Designing a nanobody against an MliC family protein

The target was an MliC family protein from Paraglaciecola.

Target sequence: MFRFHKKYILLIVSMVLTACGQSTEMTSEQEYYEVTYDCERGQPILVHFYKEQELAELIREGQVTELKQEPSASGYYYTNMKVSIRGKGNELTLEIGRMAAITCRAR

Starting nanobody, numbered sequentially and not by an antibody scheme: QVQLVETGGGLVQAGGSLRLSCATSGFLSDILFSGWYRQAPGKERELVASILRGDITYYADSVKGRFTISRDNAKNTISLEMNSLKPDDTAVYYCNIVYHGDGRGNNWGQGTQVTVSS

Here is the predicted structure of the unmutated complex.
């Protein structure tokens, strides 16, 4: 189960037509998918997948962890070398350091 | 800029009750996660209770049935009602809130001391 959401990021773009050096701020919209997972151990987690930007945000234990997409033969794989998520369909495997993997399923 | 303020801590006898409150000093956008943590001297900070988006609640086994987390959207506050308190509940309690657009999700308050005496 997942939802399609948008995240706004403020961008500053200088207008060529200004003679006085005025700046025009533009807001860009980033598309992401939001999925909530129940995990076999610990608390539920929330993940935002930014597929065009090839990154994911893991919301767990009151922290947002940014993970970069890496090649995978099937499904997805996102990691920052300490924390990784990989999965396909409704299943996500969470790994933190050398701890035993945690299997989570989409709500 | 958002800041968090925890209140409601104090000294209480075992078996007693306390209600902790976490309020923001500013405007909140869409909340993804709200949680209460505690840290006793010499121990690691642990998650006590949380609310994930969609009203999904979580409680640590050590507090199930005794603690209740709630959110008042009109007052923009997150509360922890603590009943049947035990000396082992003695700790500094911290609120944490993650918003959409926050970037890091590390919005912590200063903490409030809860001391449970025999």
């Amino acid at each position: 189960m997942f939802r399609f959401h948008k995240k706004y990021i403020l961008l500053i773009v200088s207008m060529v037509l200004t003679a006085c050096g005025q700046s025009t701020e533009m807001t860009s919209e980033q598309e992401y998918y939001e999925v909530t997972y129940d995990c076999e151990r610990g608390q539920p987690i929330l993940v935002h997948f930014y597929k065009e930007q090839e990154l994911a945000e893991l919301i767990r234990e009151g922290q947002v962890t940014e993970l970069k997409q890496e090649p995978s033969a099937s499904g997805y794989y996102y990691t920052n070398m300490k924390v990784s998520i990989r999965g396909k369909g409704n299943e996500l495997t969470l790994e933190i350091g050398r701890m035993a993997a945690i299997t989570c399923r989409a709500r | 800029q958002v800041q968090l303020v925890e209140t409601g801590g104090g000294l209480v006898q075992a078996g007693g009750s306390l209600r902790l409150s976490c309020a923001t000093s500013g405007f909140l956008s869409d909340i993804l996660f709200s949680g209460w943590y505690r840290q006793a001297p010499g121990k690691e900070r642990e998650l006590v209770a949380s609310i994930l988006r969609g009203d999904i609640t979580y409680y640590a086994d050590s507090v199930k049935g005794r603690f209740t987390i709630s959110r008042d959207n009109a007052k923009n506050t997150i509360s922890l009602e603590m009943n049947s308190l035990k000396p082992d509940d003695t700790a500094v309690y911290y609120c944490n809130i993650v918003y959409h657009g926050d970037g890091r999700g590390n919005n912590w308050g200063q903490g409030t001391q809860v001391t449970v005496s025999s």

Every structure and every effect on binding described here was predicted by computation, and none was measured.

1. Taken together, L32T and H100L appeared to disfavor predicted binding strongly. In the starting binder, Leu32 of CDR1 lay against target Leu46, His48 and Ile59, while His100 of CDR3 touched target Lys7 and hydrogen-bonded to target Tyr32. The mutant could not be placed reliably, so its contacts were unknown. Threonine offers less nonpolar surface than leucine, and a leucine side chain cannot form hydrogen bonds, so either change could have been costly. The starting sequence remained the working design.

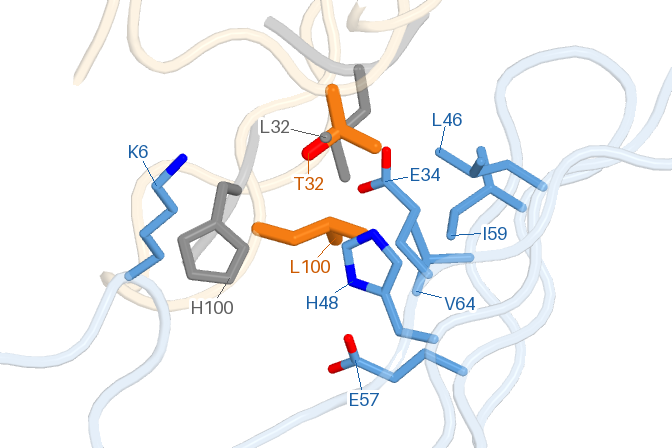
Binder changes L32T and H100L near target Leu46, His48 and Ile59, with old side chains in gray, new ones in orange and target residues in blue. The close-ups each come from a single predicted structure, whose polar contacts are dashed; the text goes by what most predictions agree on, which may be fewer bonds.

2. The next mutant combined H100K and G103R, and it was predicted to be a tighter binder than the working design. Binder Gly103 had made no lasting contact, but Arg103 formed salt bridges with target Glu57 and Glu66. Binder Lys100 only grazed target Tyr32, giving up the histidine's hydrogen bond, and binder Leu32 lost touch with target Leu46. Bringing a positive charge to an acidic patch was the likelier source of the gain, although neither change was tested alone. Both were carried forward.

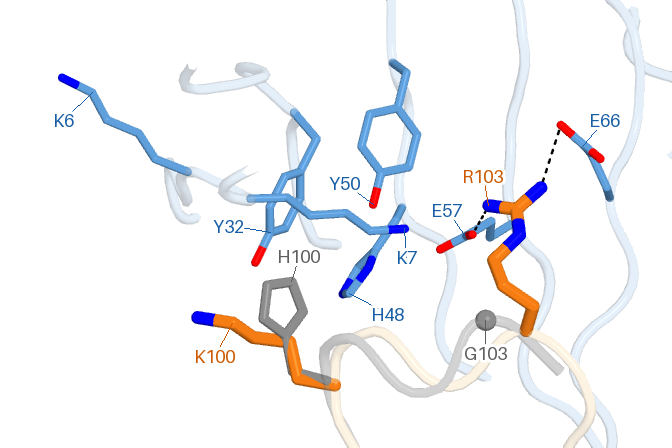
Binder changes H100K and G103R with target Lys7, Tyr32, Glu57 and Glu66.

3. The interaction made by the I56P and N106H mutant kept about the predicted strength of the working design. In CDR2, Pro56 covered target Thr36, Pro44 and Arg107 as isoleucine had, suggesting that another compact nonpolar residue could serve. Binder His106 still touched target Gln63 but lacked the asparagine's backbone hydrogen bond to target Gly62. A new hydrogen bond from binder Lys100 to target Tyr50 may have offset this and other losses. Neither change was kept.

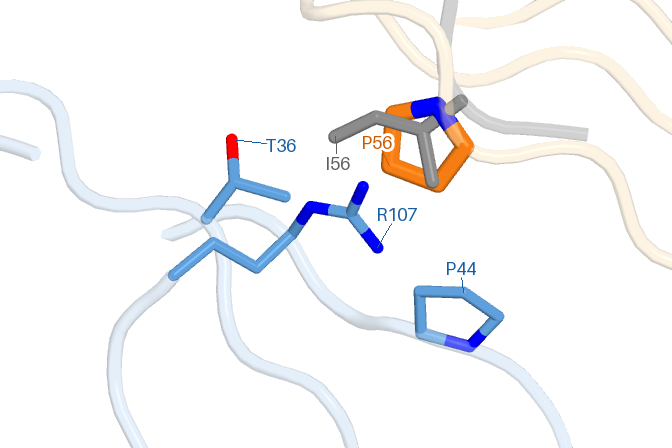
Binder change I56P beside target Thr36, Pro44 and Arg107.

4. The R53Y and R103N mutant was expected to bind far less tightly than the working design. Binder Arg53 had formed a salt bridge with target Glu34, and binder Arg103 had paired with target Glu57 and Glu66. The nanobody now sat differently, with its Tyr53 against target Tyr33, Phe49 and Lys51 and hydrogen-bonded to target Tyr78, while its Asn103 found no stable partner. The lost charges had probably helped to anchor the earlier arrangement. The mutant was discarded.

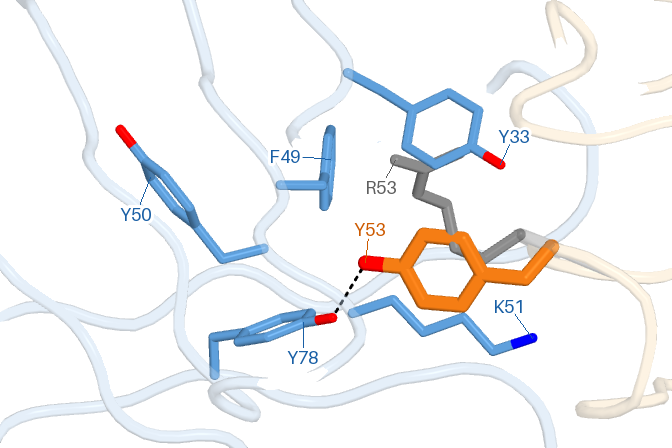
Binder change R53Y near target Tyr33, Phe49, Lys51 and Tyr78, with the working design laid onto the mutant's pose.

5. With L52M and R104H introduced, predicted affinity fell sharply. Binder Met52 met the same target residues as leucine had, namely Pro44, Ile45 and Leu46. Binder His104 made a backbone hydrogen bond with target Val64, which arginine had only brushed, and binder Asn106 lost contact with target Gln63. These differences did not explain so large a drop. The working design stayed as it was.

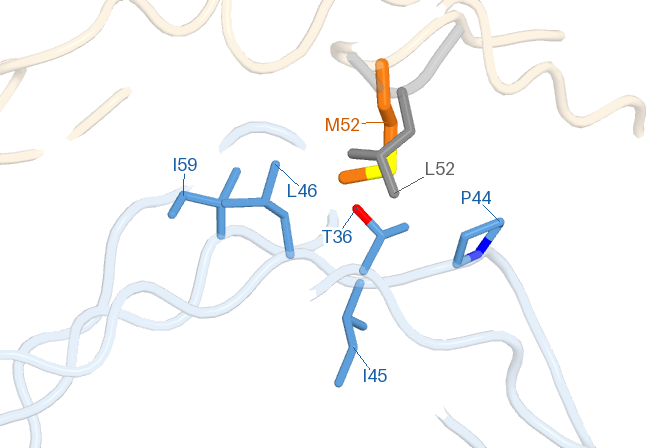
Binder change L52M beside target Pro44, Ile45 and Leu46.

6. As a pair, L52N and I56F appeared to weigh heavily against binding in the prediction. Binder Leu52 had covered the nonpolar target stretch from Pro44 to Leu46, and binder Ile56 had rested on target Thr36, Pro44 and Arg107. No dependable arrangement emerged for the mutant. A polar amide may have suited the hydrophobic stretch poorly, or the phenyl ring may have been too bulky next to it. Both changes were dropped.

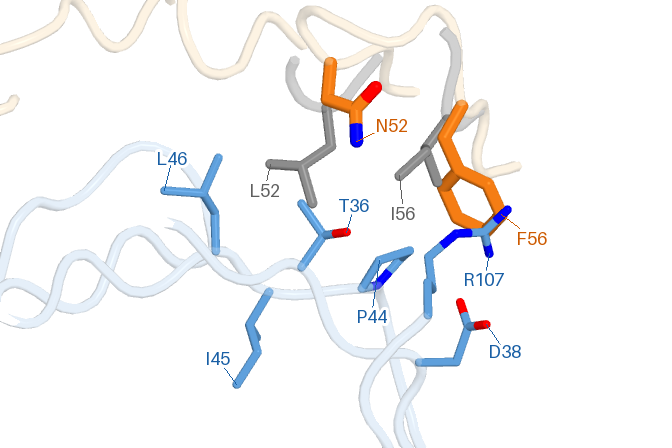
Binder changes L52N and I56F, laid onto the working design's pose, near target Thr36, Pro44, Leu46 and Arg107.

7. When L32I and R53F were evaluated, the result was a much looser predicted binder than the working design. Binder Leu32 had touched target His48 and Ile59, and binder Arg53 had paired with target Glu34. The mutant's position was too uncertain to assign contacts. Phenylalanine cannot make a salt bridge, and isoleucine branches closer to the backbone than leucine, so charge and shape were both possible causes. Neither change was adopted.

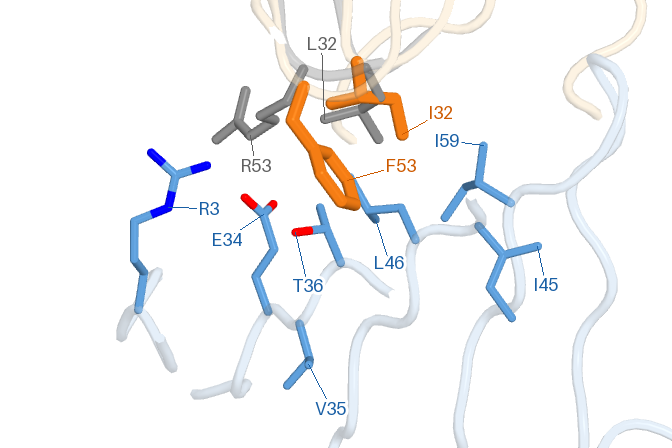
Binder changes L32I and R53F, laid onto the working design's pose, near target Glu34, Leu46 and Ile59.

8. The modelled interaction of the V98N and N106Y mutant was about as strong as that of the working design. Binder Val98 had leaned on target Gly62, whereas Asn98 lightly skimmed target Ile59, Gly62 and Val64. At binder position 106, tyrosine traded a hydrogen bond with the backbone of target Gly62 for one with that of Glu61. Binder Arg103 lost its salt bridge to target Glu66, but binder Lys100 gained one to target Glu57, perhaps in compensation. The working design was retained.

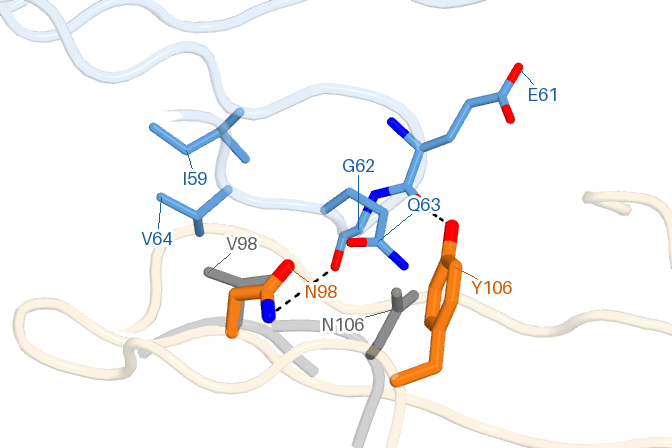
Binder changes V98N and N106Y with target Ile59, Glu61, Gly62, Gln63 and Val64.

9. The L32N and I56N mutant was predicted to hold the target far less tightly than the working design. Binder Asn32 touched target Leu46 and Ile59, where leucine had touched His48 and Ile59. Binder Asn56 hydrogen-bonded to target Arg107 but no longer covered Thr36 or Pro44, and binder Arg103 parted from target Glu66. New hydrogen bonding apparently did not repay the loss of nonpolar surface, and the changes were set aside.

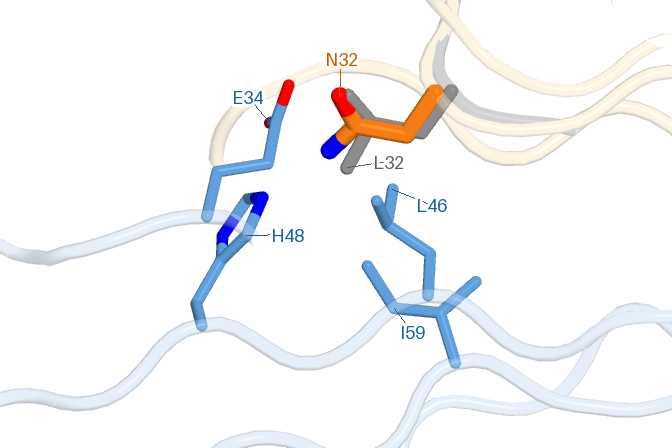
Binder change L32N among target Glu34, Leu46, His48 and Ile59.

10. Once L32I and I56R were introduced, computed affinity dropped steeply. Binder Ile32 kept contact with target Ile59 but not His48. Binder Arg56 retained the isoleucine's partners and added a salt bridge to target Asp38, yet it also put a positive charge close to target Arg107. Binder Asn106 lost its hold on target Gly62 and Gln63. Repulsion or the lost contacts may have outweighed the new salt bridge, and the mutant was not kept.

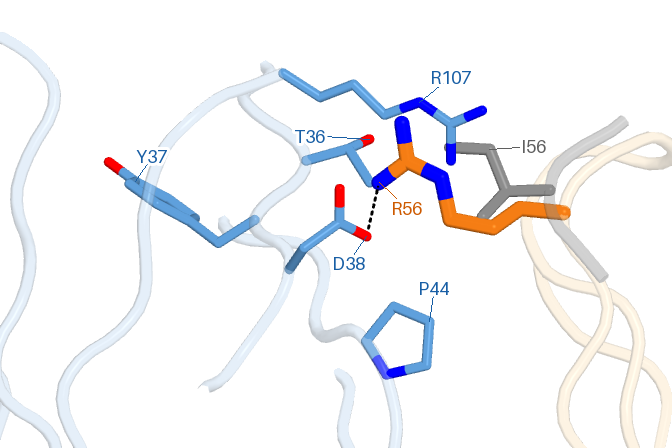
Binder change I56R near target Thr36, Asp38, Pro44 and Arg107.

11. Taken together, F33I and D102E appeared highly unfavorable to modelled binding. Binder Phe33 had lain over target Glu61 and Gly62, while Ile33 met target Ile59 and Gly62. Binder Glu102, like the aspartate before it, scarcely reached target Val64. The nanobody shifted, its framework Tyr37 lost hydrogen bonds to the backbone of target Glu61 and Gly62, and its Leu32 left target His48. The aromatic ring may have helped to seat the binder on this loop. Neither change went forward.

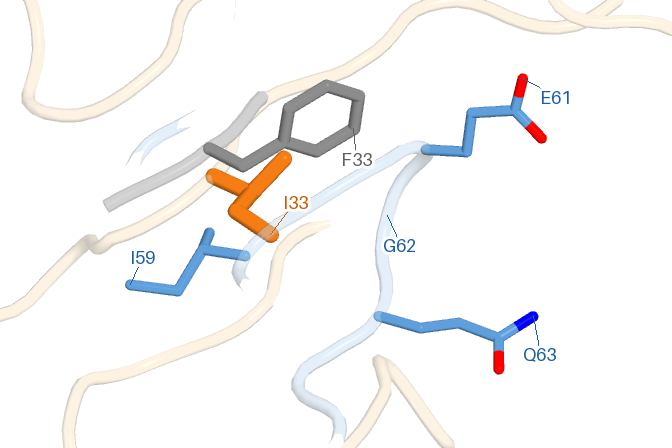
Binder change F33I beside target Ile59, Glu61, Gly62 and Gln63.

12. The changes evaluated next were F33Y and V98L, and they gave a tighter predicted binder than the working design. Binder Tyr33 kept the ring contacts with target Glu61 and Gly62 and added a hydrogen bond to target Gln43. Binder Leu98 reached the hydrophobic target residues Ile59 and Val64, where valine had met only Gly62. Binder Ser50 and Asn106 gained hydrogen bonds to target Gln43 and Gln63, respectively, although binder Tyr37 and Asn106 lost theirs to the target backbone. The added hydroxyl and the longer nonpolar side chain could each have contributed, and both changes entered the working design.

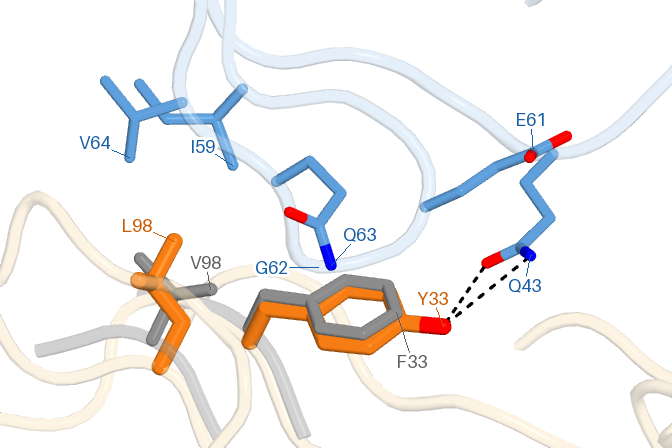
Binder changes F33Y and V98L with target Gln43, Ile59, Glu61, Gly62 and Val64.

13. The interaction of the D30N and I56V mutant roughly matched the working design in predicted strength. Binder position 30 had no persistent contact as either aspartate or asparagine. Binder Val56 still covered target Thr36, Pro44 and Arg107, again suggesting that a compact nonpolar residue sufficed. Binder Tyr33 and Arg53 lost some contact with target Gln43 and Leu46, respectively, at no evident cost. The working design was left unchanged.

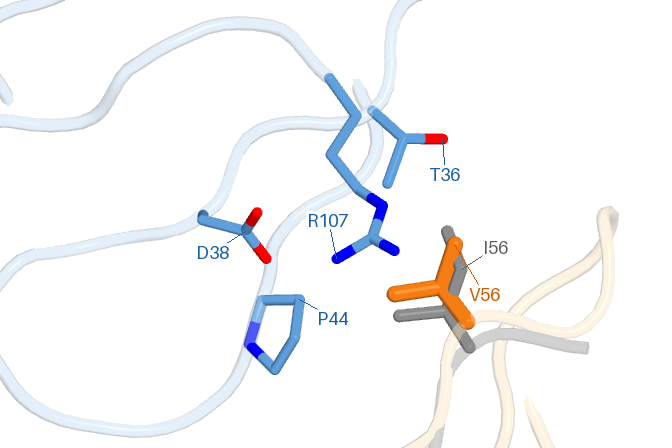
Binder change I56V near target Thr36, Asp38, Pro44 and Arg107.

14. The L52T and L98A mutant was expected to bind much more weakly than the working design. Binder Leu52 had rested on target Pro44, Ile45 and Leu46, and binder Leu98 on target Ile59 and Val64. The prediction gave no trustworthy placement for the mutant. Both replacements were smaller, so they probably removed hydrophobic contact from separate patches at once. Both leucines were retained.

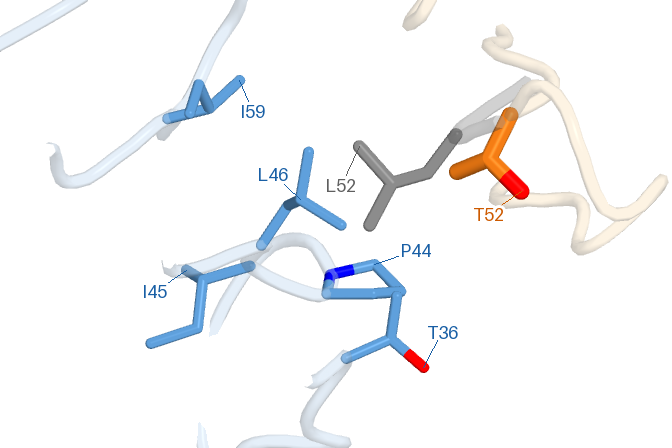
Binder change L52T, laid onto the working design's pose, beside target Pro44, Ile45 and Leu46.

15. With Y58I and L98A in place, predicted affinity fell a long way. The ring of binder Tyr58 had lain along target Gly42, Gln43 and Pro44, and binder Leu98 had reached target Ile59 and Val64. The new contacts could not be determined. Isoleucine lacks a flat face to lay on a loop, but L98A also appeared in the previous mutant and might alone have accounted for the loss. The pair was rejected.

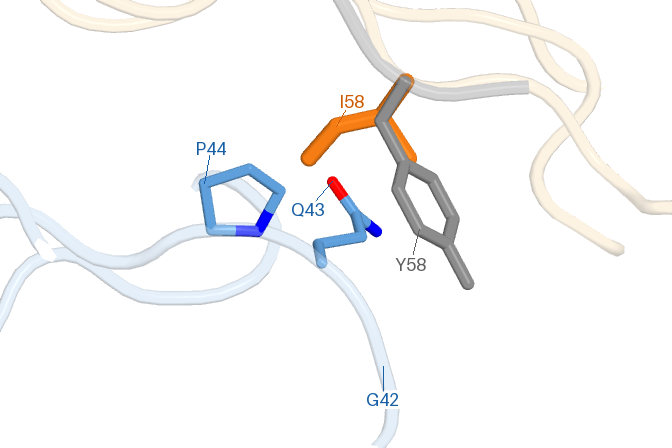
Binder change Y58I, laid onto the working design's pose, beside target Gly42, Gln43 and Pro44.

16. In combination, L52G and R104H appeared to disfavor computed binding severely. Binder Arg104 had made only glancing contact with target Gln63, whereas binder Leu52 had covered target Pro44 through Leu46. The mutant settled into no convincing position. Removing the leucine side chain was the more obvious explanation, although R104H had also been present in mutant 5 and could not be cleared of blame. Neither change was kept.

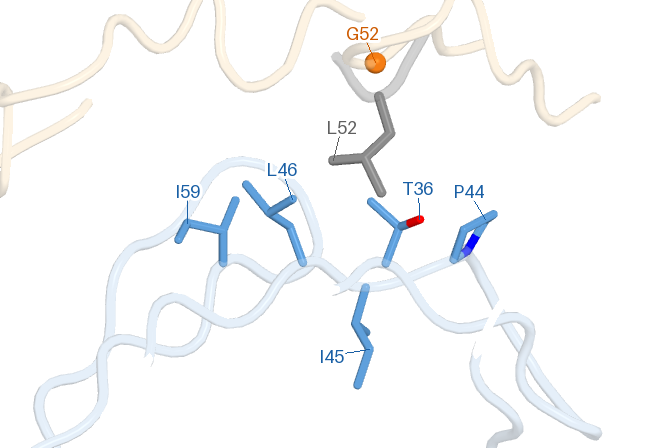
Binder change L52G, laid onto the working design's pose, near target Pro44, Ile45, Leu46 and Ile59.

17. Evaluation of L52I and Y58R gave a far looser predicted binder than the working design. Binder Leu52 and Tyr58 had together covered the target from Gly42 to Leu46, both touching Pro44. No reliable complex was obtained for the mutant. Isoleucine preserved hydrophobicity but altered the branching, and arginine replaced a ring with a flexible charged chain, so either could have spoiled the fit. The working design stood.

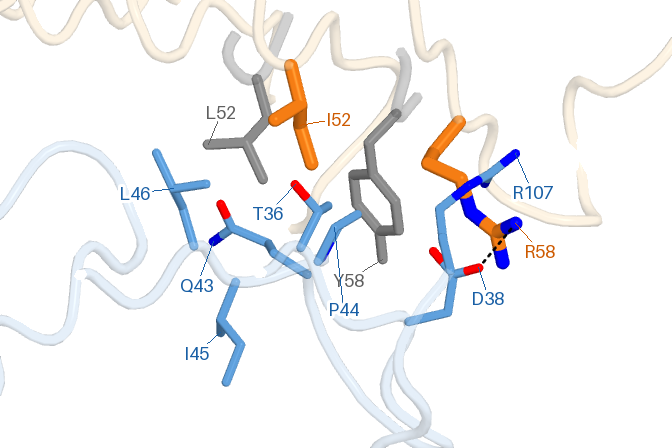
Binder changes L52I and Y58R with target Gln43, Pro44, Ile45, Leu46 and Arg107.

18. The interaction made by the R53F and K100I mutant lost much predicted strength against the working design. Binder Arg53 had touched target Leu46 and paired with Glu34, and binder Lys100 had lain against target Tyr32. The nanobody took up a different position, with its Phe53 on target Tyr33, Phe49 and Lys51 and its Ile100 on target Phe4 and Tyr33. The resemblance to mutant 4 suggested that arginine at binder position 53 helped to set the orientation. These changes were discarded.

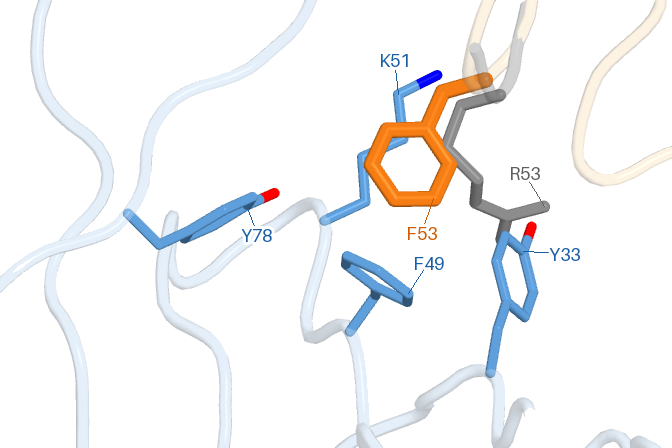
Binder change R53F near target Tyr33, Phe49, Lys51 and Tyr78, with the working design laid onto the mutant's pose.

The best design overall was mutant 12, which carried F33Y, V98L, H100K and G103R. It was predicted to bind far better than the starting nanobody, and its interface was modelled with moderate confidence.

Final sequence: QVQLVETGGGLVQAGGSLRLSCATSGFLSDILYSGWYRQAPGKERELVASILRGDITYYADSVKGRFTISRDNAKNTISLEMNSLKPDDTAVYYCNILYKGDRRGNNWGQGTQVTVSS

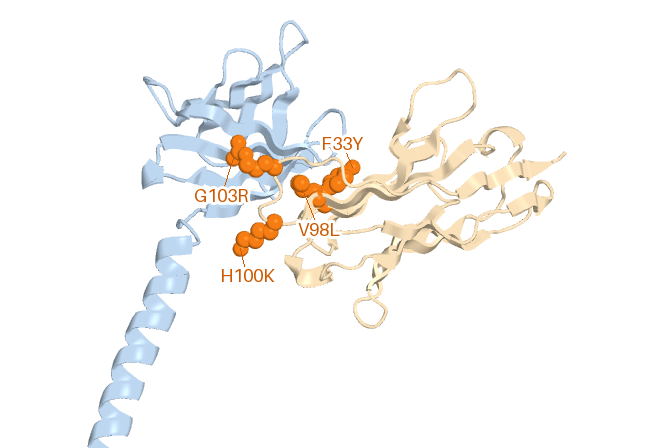
The whole final complex, with the target in pale blue, the binder in pale orange and the side chains that differ from the start as orange spheres.

Because every mutant carried two changes, the preferences of single positions remained inferences. The predictions favored a hydrophobic center, with binder Leu52 on target Pro44 to Leu46, binder Leu32 on target His48 and Ile59, and binder Leu98 on target Ile59 and Val64. They favored aromatic rings on the target's loops, with binder Tyr58 along target Gly42 to Pro44, and binder Tyr33 over target Glu61 and Gly62 while hydrogen-bonding to Gln43. They also favored positive charges opposite the target's glutamates, with binder Arg53 facing Glu34 and binder Arg103 facing Glu57 and Glu66.

Binder position 56 accepted compact nonpolar residues, whether isoleucine, valine or proline, and binder positions 30 and 106 tolerated the changes tried. The predictions argued against replacing binder Leu32 or Leu52, even with close relatives, against an aromatic residue in place of binder Arg53, and against polar or bulky residues at binder position 56. They likewise disfavored mutants that removed the ring at binder position 33 or 58, or cut binder Leu98 back to alanine.